# Designing a minibinder for ModE

The target is the DNA-binding domain of ModE / molybdate-binding domain of ModE from Desulfovibrionaceae, and its sequence may cover just one domain.

Target sequence: MHDITPTQRLHLWLESGQDMFLGLGRVQLLERVEEYGSLNKAAQAMGMSYRAAWGRLKRSESVLGAALVEKSGPKQGFRLTELGRDLVKRFRDWHAEVEAFALDRARQTFPWPVEPFDEPCPADIPGDPDTSRRC

Starting binder, the initial reference: GKNLTIKILIDIYFNYPDGRIPVTSNEITIDIDDDKPTITKKLIELIEISAKEIKKYEKEYLK

A model of the two together, with the target as the first chain:
Amino acid sequence: MHDITPTQRLHLWLESGQDMFLGLGRVQLLERVEEYGSLNKAAQAMGMSYRAAWGRLKRSESVLGAALVEKSGPKQGFRLTELGRDLVKRFRDWHAEVEAFALDRARQTFPWPVEPFDEPCPADIPGDPDTSRRC
Amino acid sequence: GKNLTIKILIDIYFNYPDGRIPVTSNEITIDIDDDKPTITKKLIELIEISAKEIKKYEKEYLK
Repeated sequence: MHDITPTQRLHLWLESGQDMFLGLGRVQLLERVEEYGSLNKAAQAMGMSYRAAWGRLKRSESVLGAALVEKSGPKQGFRLTELGRDLVKRFRDWHAEVEAFALDRARQTFPWPVEPFDEPCPADIPGDPDTSRRC
Repeated sequence: GKNLTIKILIDIYFNYPDGRIPVTSNEITIDIDDDKPTITKKLIELIEISAKEIKKYEKEYLK
């Protein structure tokens, strides 16, 4: 009987050239924007400054050449564009499929029960323009 | 140059009563032109490389 239960953590992100533009952390931020209708509240929920959240989203939009968020409502709220919603859904679907495949294969390969890593991607540090290429 | 790629990195941790210890970290790149069989093969290779590294670690530290 082995005393070890390995935990497998998946990191999945998209790059154009060497420019990361979508990962779990930005997807989580976009999801909070849709949930709260406010980029400021979304940034707070992610433990990051408004400026850091805005900067990350604008970098993603610059790489894509299209908006992911748009202003909405009378008090300068925010919501996702149709492209933003579509990318979040496609990323989540693909992330889940890759994670399930990798976990299933690891359980067939390793002599131990393997568990998924279910912690959220860490929030970016306020004022830091790029804390992780994997999020 | 400007090709779209998908990066997949898998970390494996061993969980001990006093903490979680990182054991392996391996990464692959999937190009936008990769077909489904190629993607599957790369994912399998990623898992198998990680398994080989874990076996070395187990021998060195656990037995």

All structures and binding effects described here are predicted by computation, and none comes from an experiment.

## 1. K7E+R20M

On the binder's first strand, Lys7 lies against target Trp13 and Glu15. On its second, Arg20 touches target Phe117 and forms a salt bridge with Glu119. What happens when both positive charges go?

Predicted affinity decreases sharply, so the starting design remains the reference. Glu7 keeps its backbone hydrogen bond to target Trp13 but brings a negative charge close to Glu15. Met20 touches target Thr7 and Phe117 but cannot form the salt bridge. Both mutations plausibly suit these acidic surroundings poorly, though their shares cannot be separated.

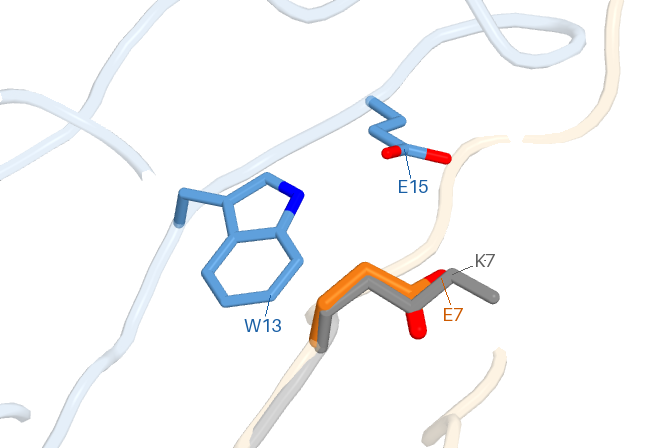
K7E beside target Trp13 and Glu15, with the old side chain in gray, the new one in orange and target residues in blue. These views use one predicted model apiece and draw its polar contacts as dashes; the text counts only contacts that most of the models share.

## 2. I10D+N15Y

Binder Ile10, in the first strand, rests against target Gln8, while Asn15 hydrogen-bonds to Thr7 and the backbone of Thr5. How do an acid and an aromatic ring fare in their places?

The predicted effect is strongly negative, and the design is dropped. Its placement on the target is too uncertain for contacts to be read. Burying a charge at position 10 could be costly, as could losing the compact hydrogen-bonding amide at 15.

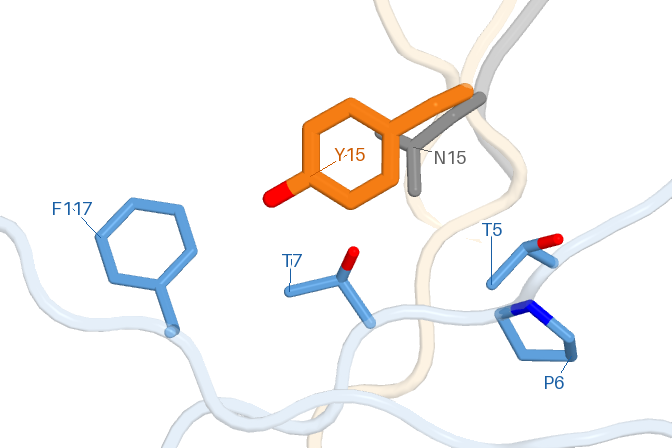
N15Y, laid onto the earlier design's pose, near target Thr5, Pro6, Thr7 and Phe117.

## 3. T40E

Thr40, in the binder's helix, touches target Phe101. What does a longer, charged side chain do here?

Predicted affinity increases, and this design becomes the reference. Glu40 still meets Phe101, while binder Lys36 gains a salt bridge with target Glu97 and binder Ile8 loses touch with Val98. Glutamate's methylene groups may lie well against the ring, and the new salt bridge may reflect a small, useful shift of the helix.

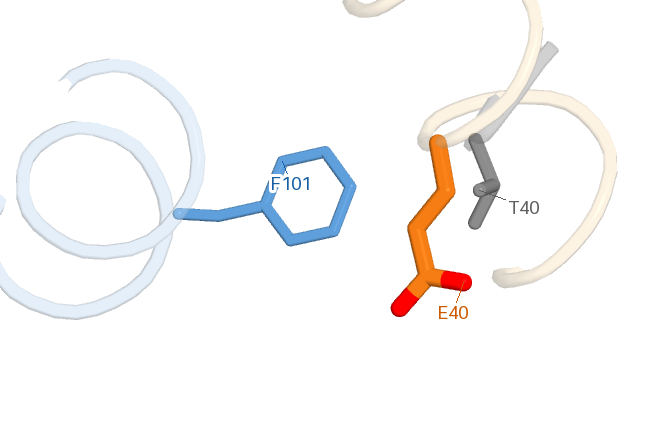
T40E beside target Phe101.

## 4. D11Y

Binder Asp11 pairs through its strand backbone with target Arg9 and also hydrogen-bonds to His11. Does swapping it for tyrosine matter?

The predicted effect is neutral, so the reference stands. Tyr11 retains the backbone pairing and lies against target His11 and Pro126. The added packing may offset the lost hydrogen bond, or this side chain may simply contribute little.

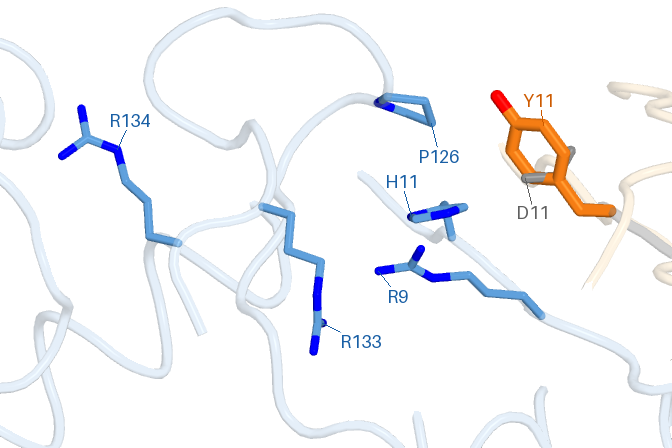
D11Y among target Arg9, His11, Pro126, Arg133 and Arg134.

## 5. Y61F

Near the end of the binder's helix, Tyr61 only grazes target Ile4. What follows from removing its hydroxyl?

Predicted affinity hardly moves, and the mutation is not kept. Phe61 settles against target Ile4 and Trp112, but binder Glu58 loses contact with Trp112 and Leu62 with Ile4. The design seems to trade one way of covering this hydrophobic patch for another.

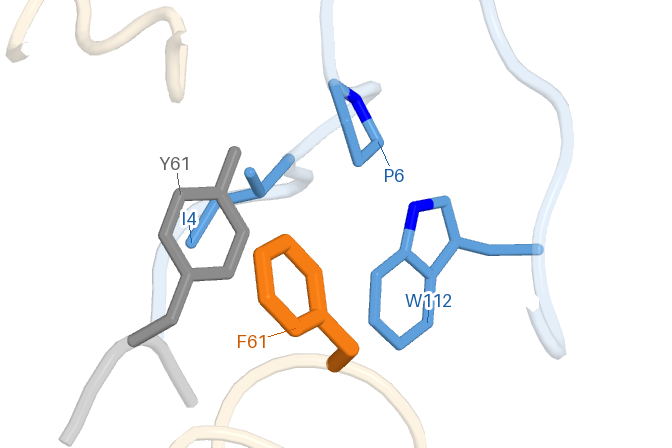
Y61F near target Ile4, Pro6 and Trp112, with the old binder laid onto the new pose.

## 6. I54V+K63Q

Helical Ile54 of the binder sits against target Phe110 and Trp112, whereas the terminal Lys63 has no lasting partner on the target. What comes of trimming one and neutralizing the other?

The predicted effect is positive, and both mutations join T40E in the reference. Val54 keeps both aromatic neighbors, Gln63 stays clear of the target, and binder Lys55 now reaches target Pro111. The smaller valine may let the helix nestle closer, although neither mutation is tested alone.

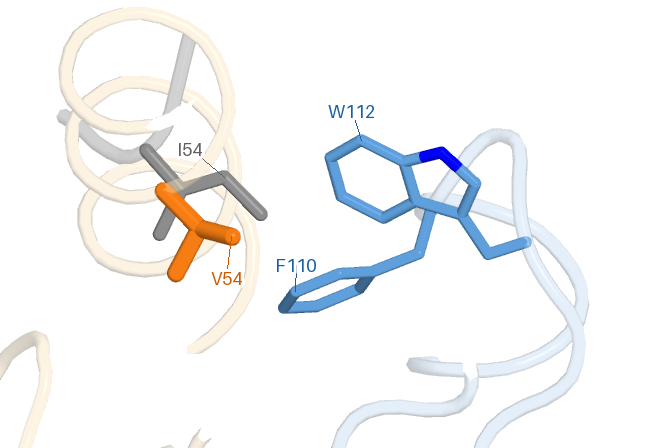
I54V beside target Phe110 and Trp112.

## 7. K7R

Binder Lys7 lies along target Trp13 and Glu15. How does arginine, with the same charge, compare?

Predicted affinity is about the same, and the reference keeps lysine. Arg7 preserves those contacts and adds a salt bridge with Glu15. Meanwhile, binder Lys2 loses its contacts with target Ser16 and Asp19, and Ile10 parts from target Leu10. Gains and losses may cancel, so a new salt bridge need not improve a design.

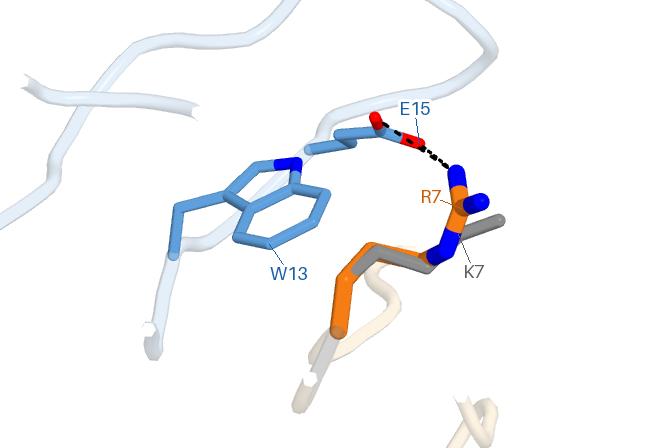
K7R beside target Trp13 and Glu15.

## 8. I6M+D11T

In the binder's first strand, Ile6 touches target Leu12 and Trp94, and Asp11 hydrogen-bonds to His11. What do methionine and threonine change?

There is no clear predicted effect, and neither mutation is retained. Met6 extends its contacts to target Leu14, and binder Lys7 gains a salt bridge with Glu15. Thr11 keeps only the backbone pairing with target Arg9. Together with D11Y, this suggests that position 11 is fairly indifferent to its side chain.

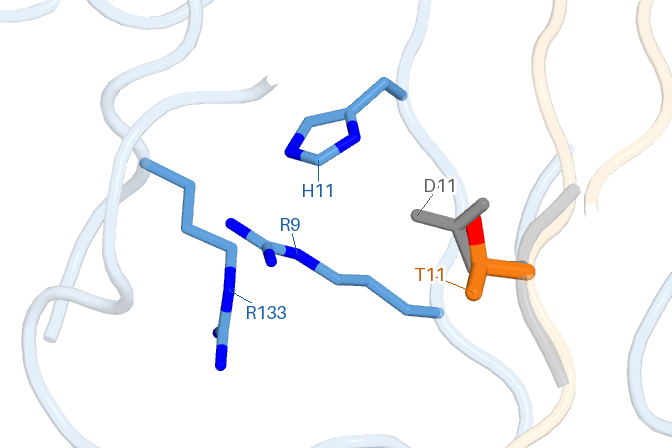
D11T near target Arg9, His11 and Arg133.

## 9. F14D+E58L

Phe14, on the binder's first strand, covers target Ile4 and Pro6, while helical Glu58 touches Ile4 and Trp112. What if the first becomes acidic and the second hydrophobic?

Predicted affinity decreases, leaving the reference as it was. Asp14 hydrogen-bonds to target His2 and still touches Ile4, but no longer covers Pro6. Leu58 keeps glutamate's neighbors, and the salt bridge from binder Lys36 to target Glu97 disappears. A small charged group probably suits the nonpolar patch badly, but E58L may share the cost.

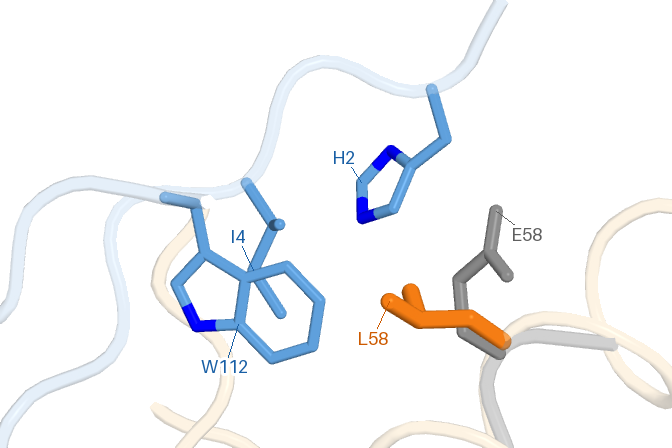
E58L near target His2, Ile4 and Trp112.

## 10. K7R+R20S

Binder Lys7 contacts target Trp13 and Glu15, and Arg20 contacts Phe117 and Glu119. How does arginine at 7 fare alongside serine at 20?

The predicted effect is negative, and the pair is discarded. Arg7 again bridges to Glu15, but Ser20 makes no persistent contact with the target. Since K7R alone is neutral, R20S is the likely cause: serine has neither the reach for Phe117 nor the charge for Glu119.

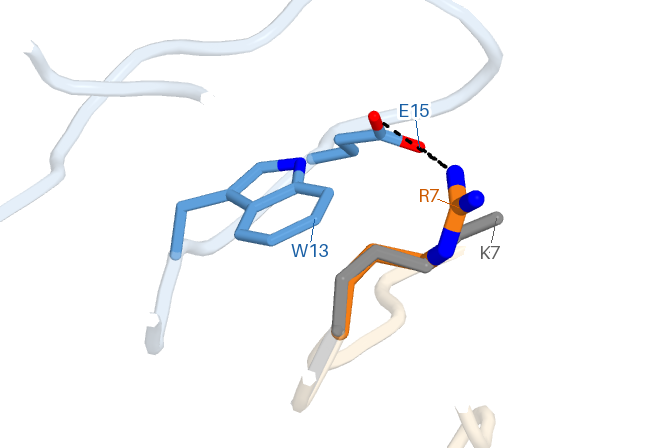
K7R, in the design carrying R20S, beside target Trp13 and Glu15.

## 11. L43Y

Leu43, in the binder's helix, rests on target Phe101. What is the effect of putting a tyrosine against that ring?

Predicted affinity decreases, so leucine stays. Tyr43 touches both Phe101 and Ala102, yet contacts vanish elsewhere: binder Leu4 with target Ser16, Ile8 with Leu10, and Lys36 with Glu97. The bulkier side chain may act as a wedge that disturbs the fit of both helix and strand.

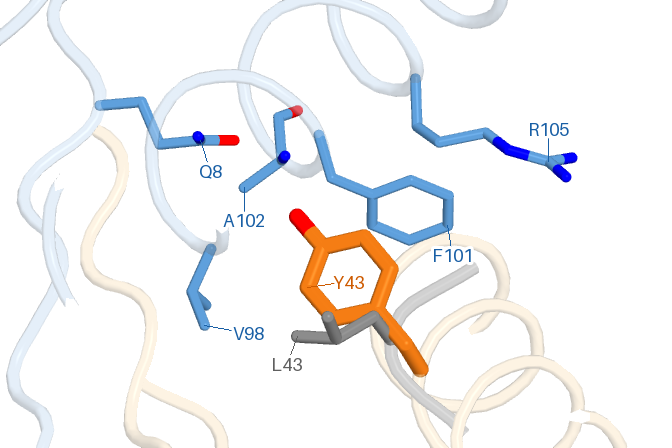
L43Y among target Gln8, Val98, Phe101, Ala102 and Arg105.

## 12. L43F+E58R

Along the binder's helix, Leu43 meets target Phe101, and Glu58 meets Ile4 and Trp112. What results from phenylalanine at 43 and a reversed charge at 58?

The predicted effect is negative, and the reference is unchanged. Phe43 touches target Val98, Phe101 and Ala102, while Arg58 keeps Trp112 but leaves Ile4. Binder Ile8 and Ile10 both lose target Leu10, and Lys7 comes close to the like-charged target Arg133. The resemblance to L43Y suggests crowding by the ring, though E58R could also contribute.

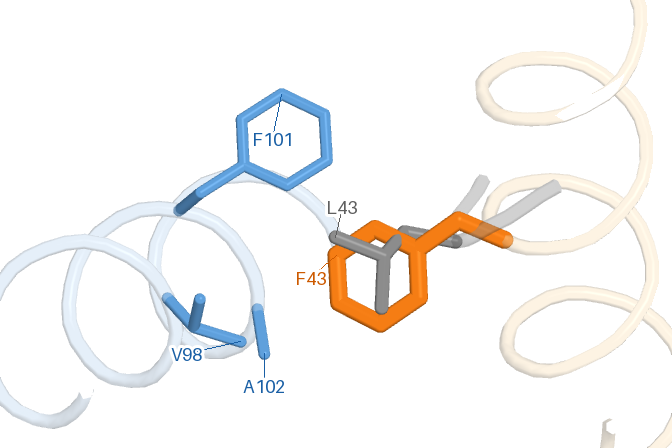
L43F beside target Val98, Phe101 and Ala102.

## 13. Y13F

Binder Tyr13 pairs its strand backbone with target Thr7 and lies against Arg9 and Phe117. Does its hydroxyl matter?

Predicted affinity is essentially unchanged, and tyrosine is kept. Phe13 makes the same contacts, while binder Asp11 exchanges its hydrogen bond to target His11 for a salt bridge with Arg9. The ring appears sufficient for this packing.

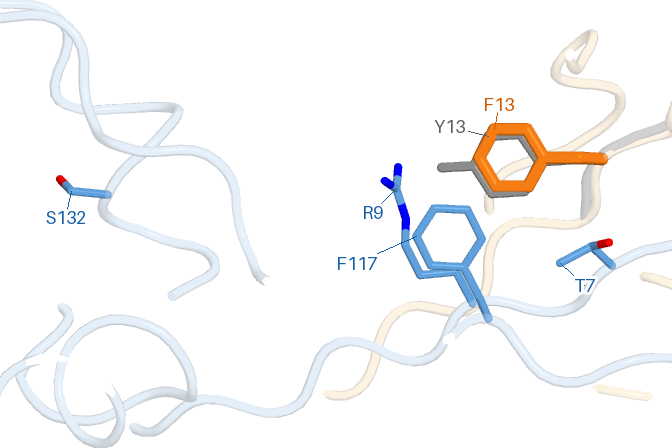
Y13F near target Thr7, Arg9, Phe117 and Ser132.

## 14. F14L+S50N

The binder's strand residue Phe14 covers target Ile4 and Pro6, and helical Ser50 just brushes Phe110. How do leucine and asparagine perform there?

Predicted affinity increases, and both mutations enter the reference. Leu14 keeps both partners, and Asn50 remains only lightly in touch with Phe110. Binder Arg20 gains a salt bridge with target Asp118, Lys55 reaches Trp112, and Glu58 reaches Met1. A smaller but still hydrophobic residue at 14 may let its surroundings close in, though the gain cannot be assigned to either mutation.

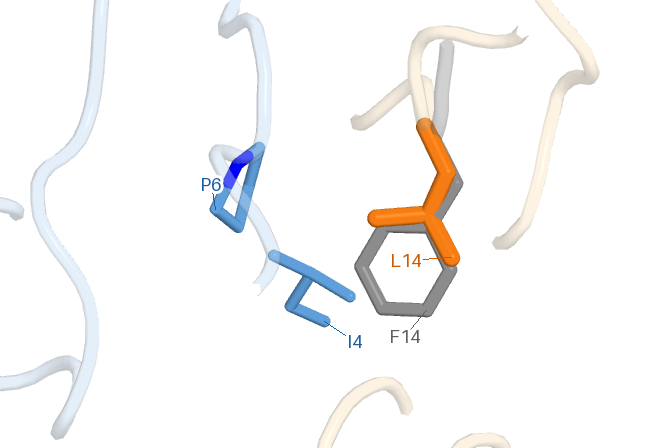
F14L beside target Ile4 and Pro6.

## 15. L4G+Y13Q

Toward opposite ends of the binder's first strand, Leu4 touches target Ser16 and Phe21, and Tyr13 lies against Arg9. What happens with glycine and glutamine instead?

The predicted effect is large and negative, so the design is set aside. Gly4 only skims target Glu15, and Gln13 keeps just its backbone bond to Thr7. The binder's Arg20 also loses target Asp118, and Lys55 loses Trp112. Stripping packing from both ends probably loosens the strand, and glycine's flexibility may add to that.

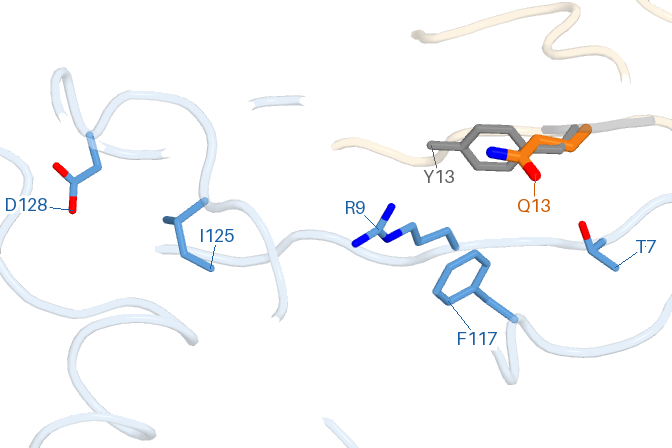
Y13Q near target Thr7, Arg9, Phe117, Ile125 and Asp128.

## 16. P22N+E40D

Pro22, in the binder's second strand, has no regular contact with the target, while helical Glu40 lies against target Phe101. What does replacing the proline and shortening the acid do?

Predicted affinity decreases greatly, and the reference holds. Asn22 also stays off the target, and Asp40 hardly reaches Phe101. Binder Arg20 loses target Phe117 and Asp118, although Glu48 gains a salt bridge with Arg105. Aspartate is shorter and less favorable in helices than glutamate, and proline may help shape the binder, so either mutation could be responsible.

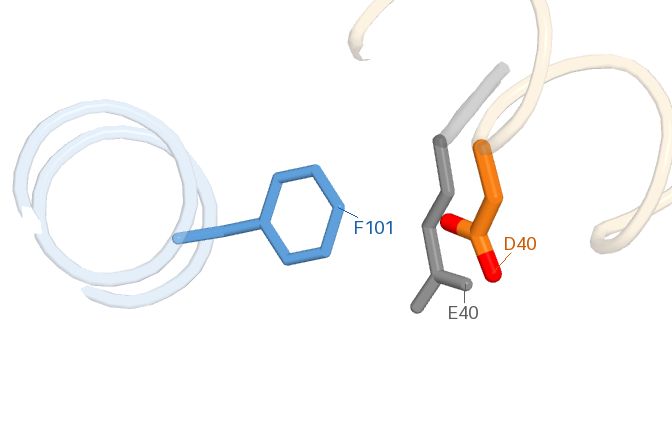
E40D beside target Phe101.

## What the predictions favor

The best design overall is design 14, carrying F14L+T40E+S50N+I54V+K63Q. Its predicted affinity is far higher than the starting binder's, and its interface is modelled with confidence.

Final sequence: GKNLTIKILIDIYLNYPDGRIPVTSNEITIDIDDDKPTIEKKLIELIEINAKEVKKYEKEYLQ

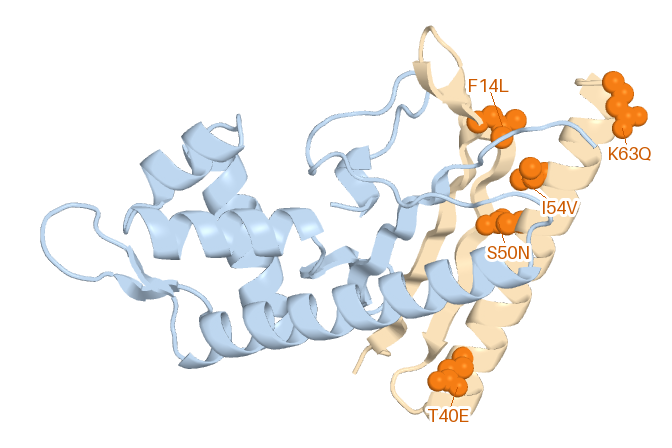
The final complex, with the target in pale blue, the binder in pale orange and side chains that differ from the start as orange spheres.

The predictions favor a binder strand whose backbone pairs along the target from Thr7 to Gly17. Hydrophobic side chains at binder positions 4, 6, 8, 10 and 12 meet target residues including Phe21, Trp94, Leu12, Leu10 and Phe110. Position 13 accepts either tyrosine or phenylalanine, Leu14 covers target Ile4 and Pro6, and Asn15 supplies hydrogen bonds. Position 11 is comparatively tolerant.

Positive charge appears to suit two binder sites: lysine or arginine at 7, beside target Glu15, and arginine at 20, reaching Phe117, Asp118 and Glu119. In the binder's helix, the predictions favor Glu40 and Leu43 against target Phe101, with Ile44 and Ile47 continuing along the target helix. Ala51 and Val54 meet target Phe110, and Val54, Lys55 and Glu58 gather around Trp112.

The predictions disfavor tyrosine at binder position 43 and probably the loss of Arg20. Evidence from paired mutations only also cautions against phenylalanine at 43, acids at 7, 10 or 14, tyrosine at 15, removing the packing at 4 and 13, and shortening Glu40 while replacing Pro22.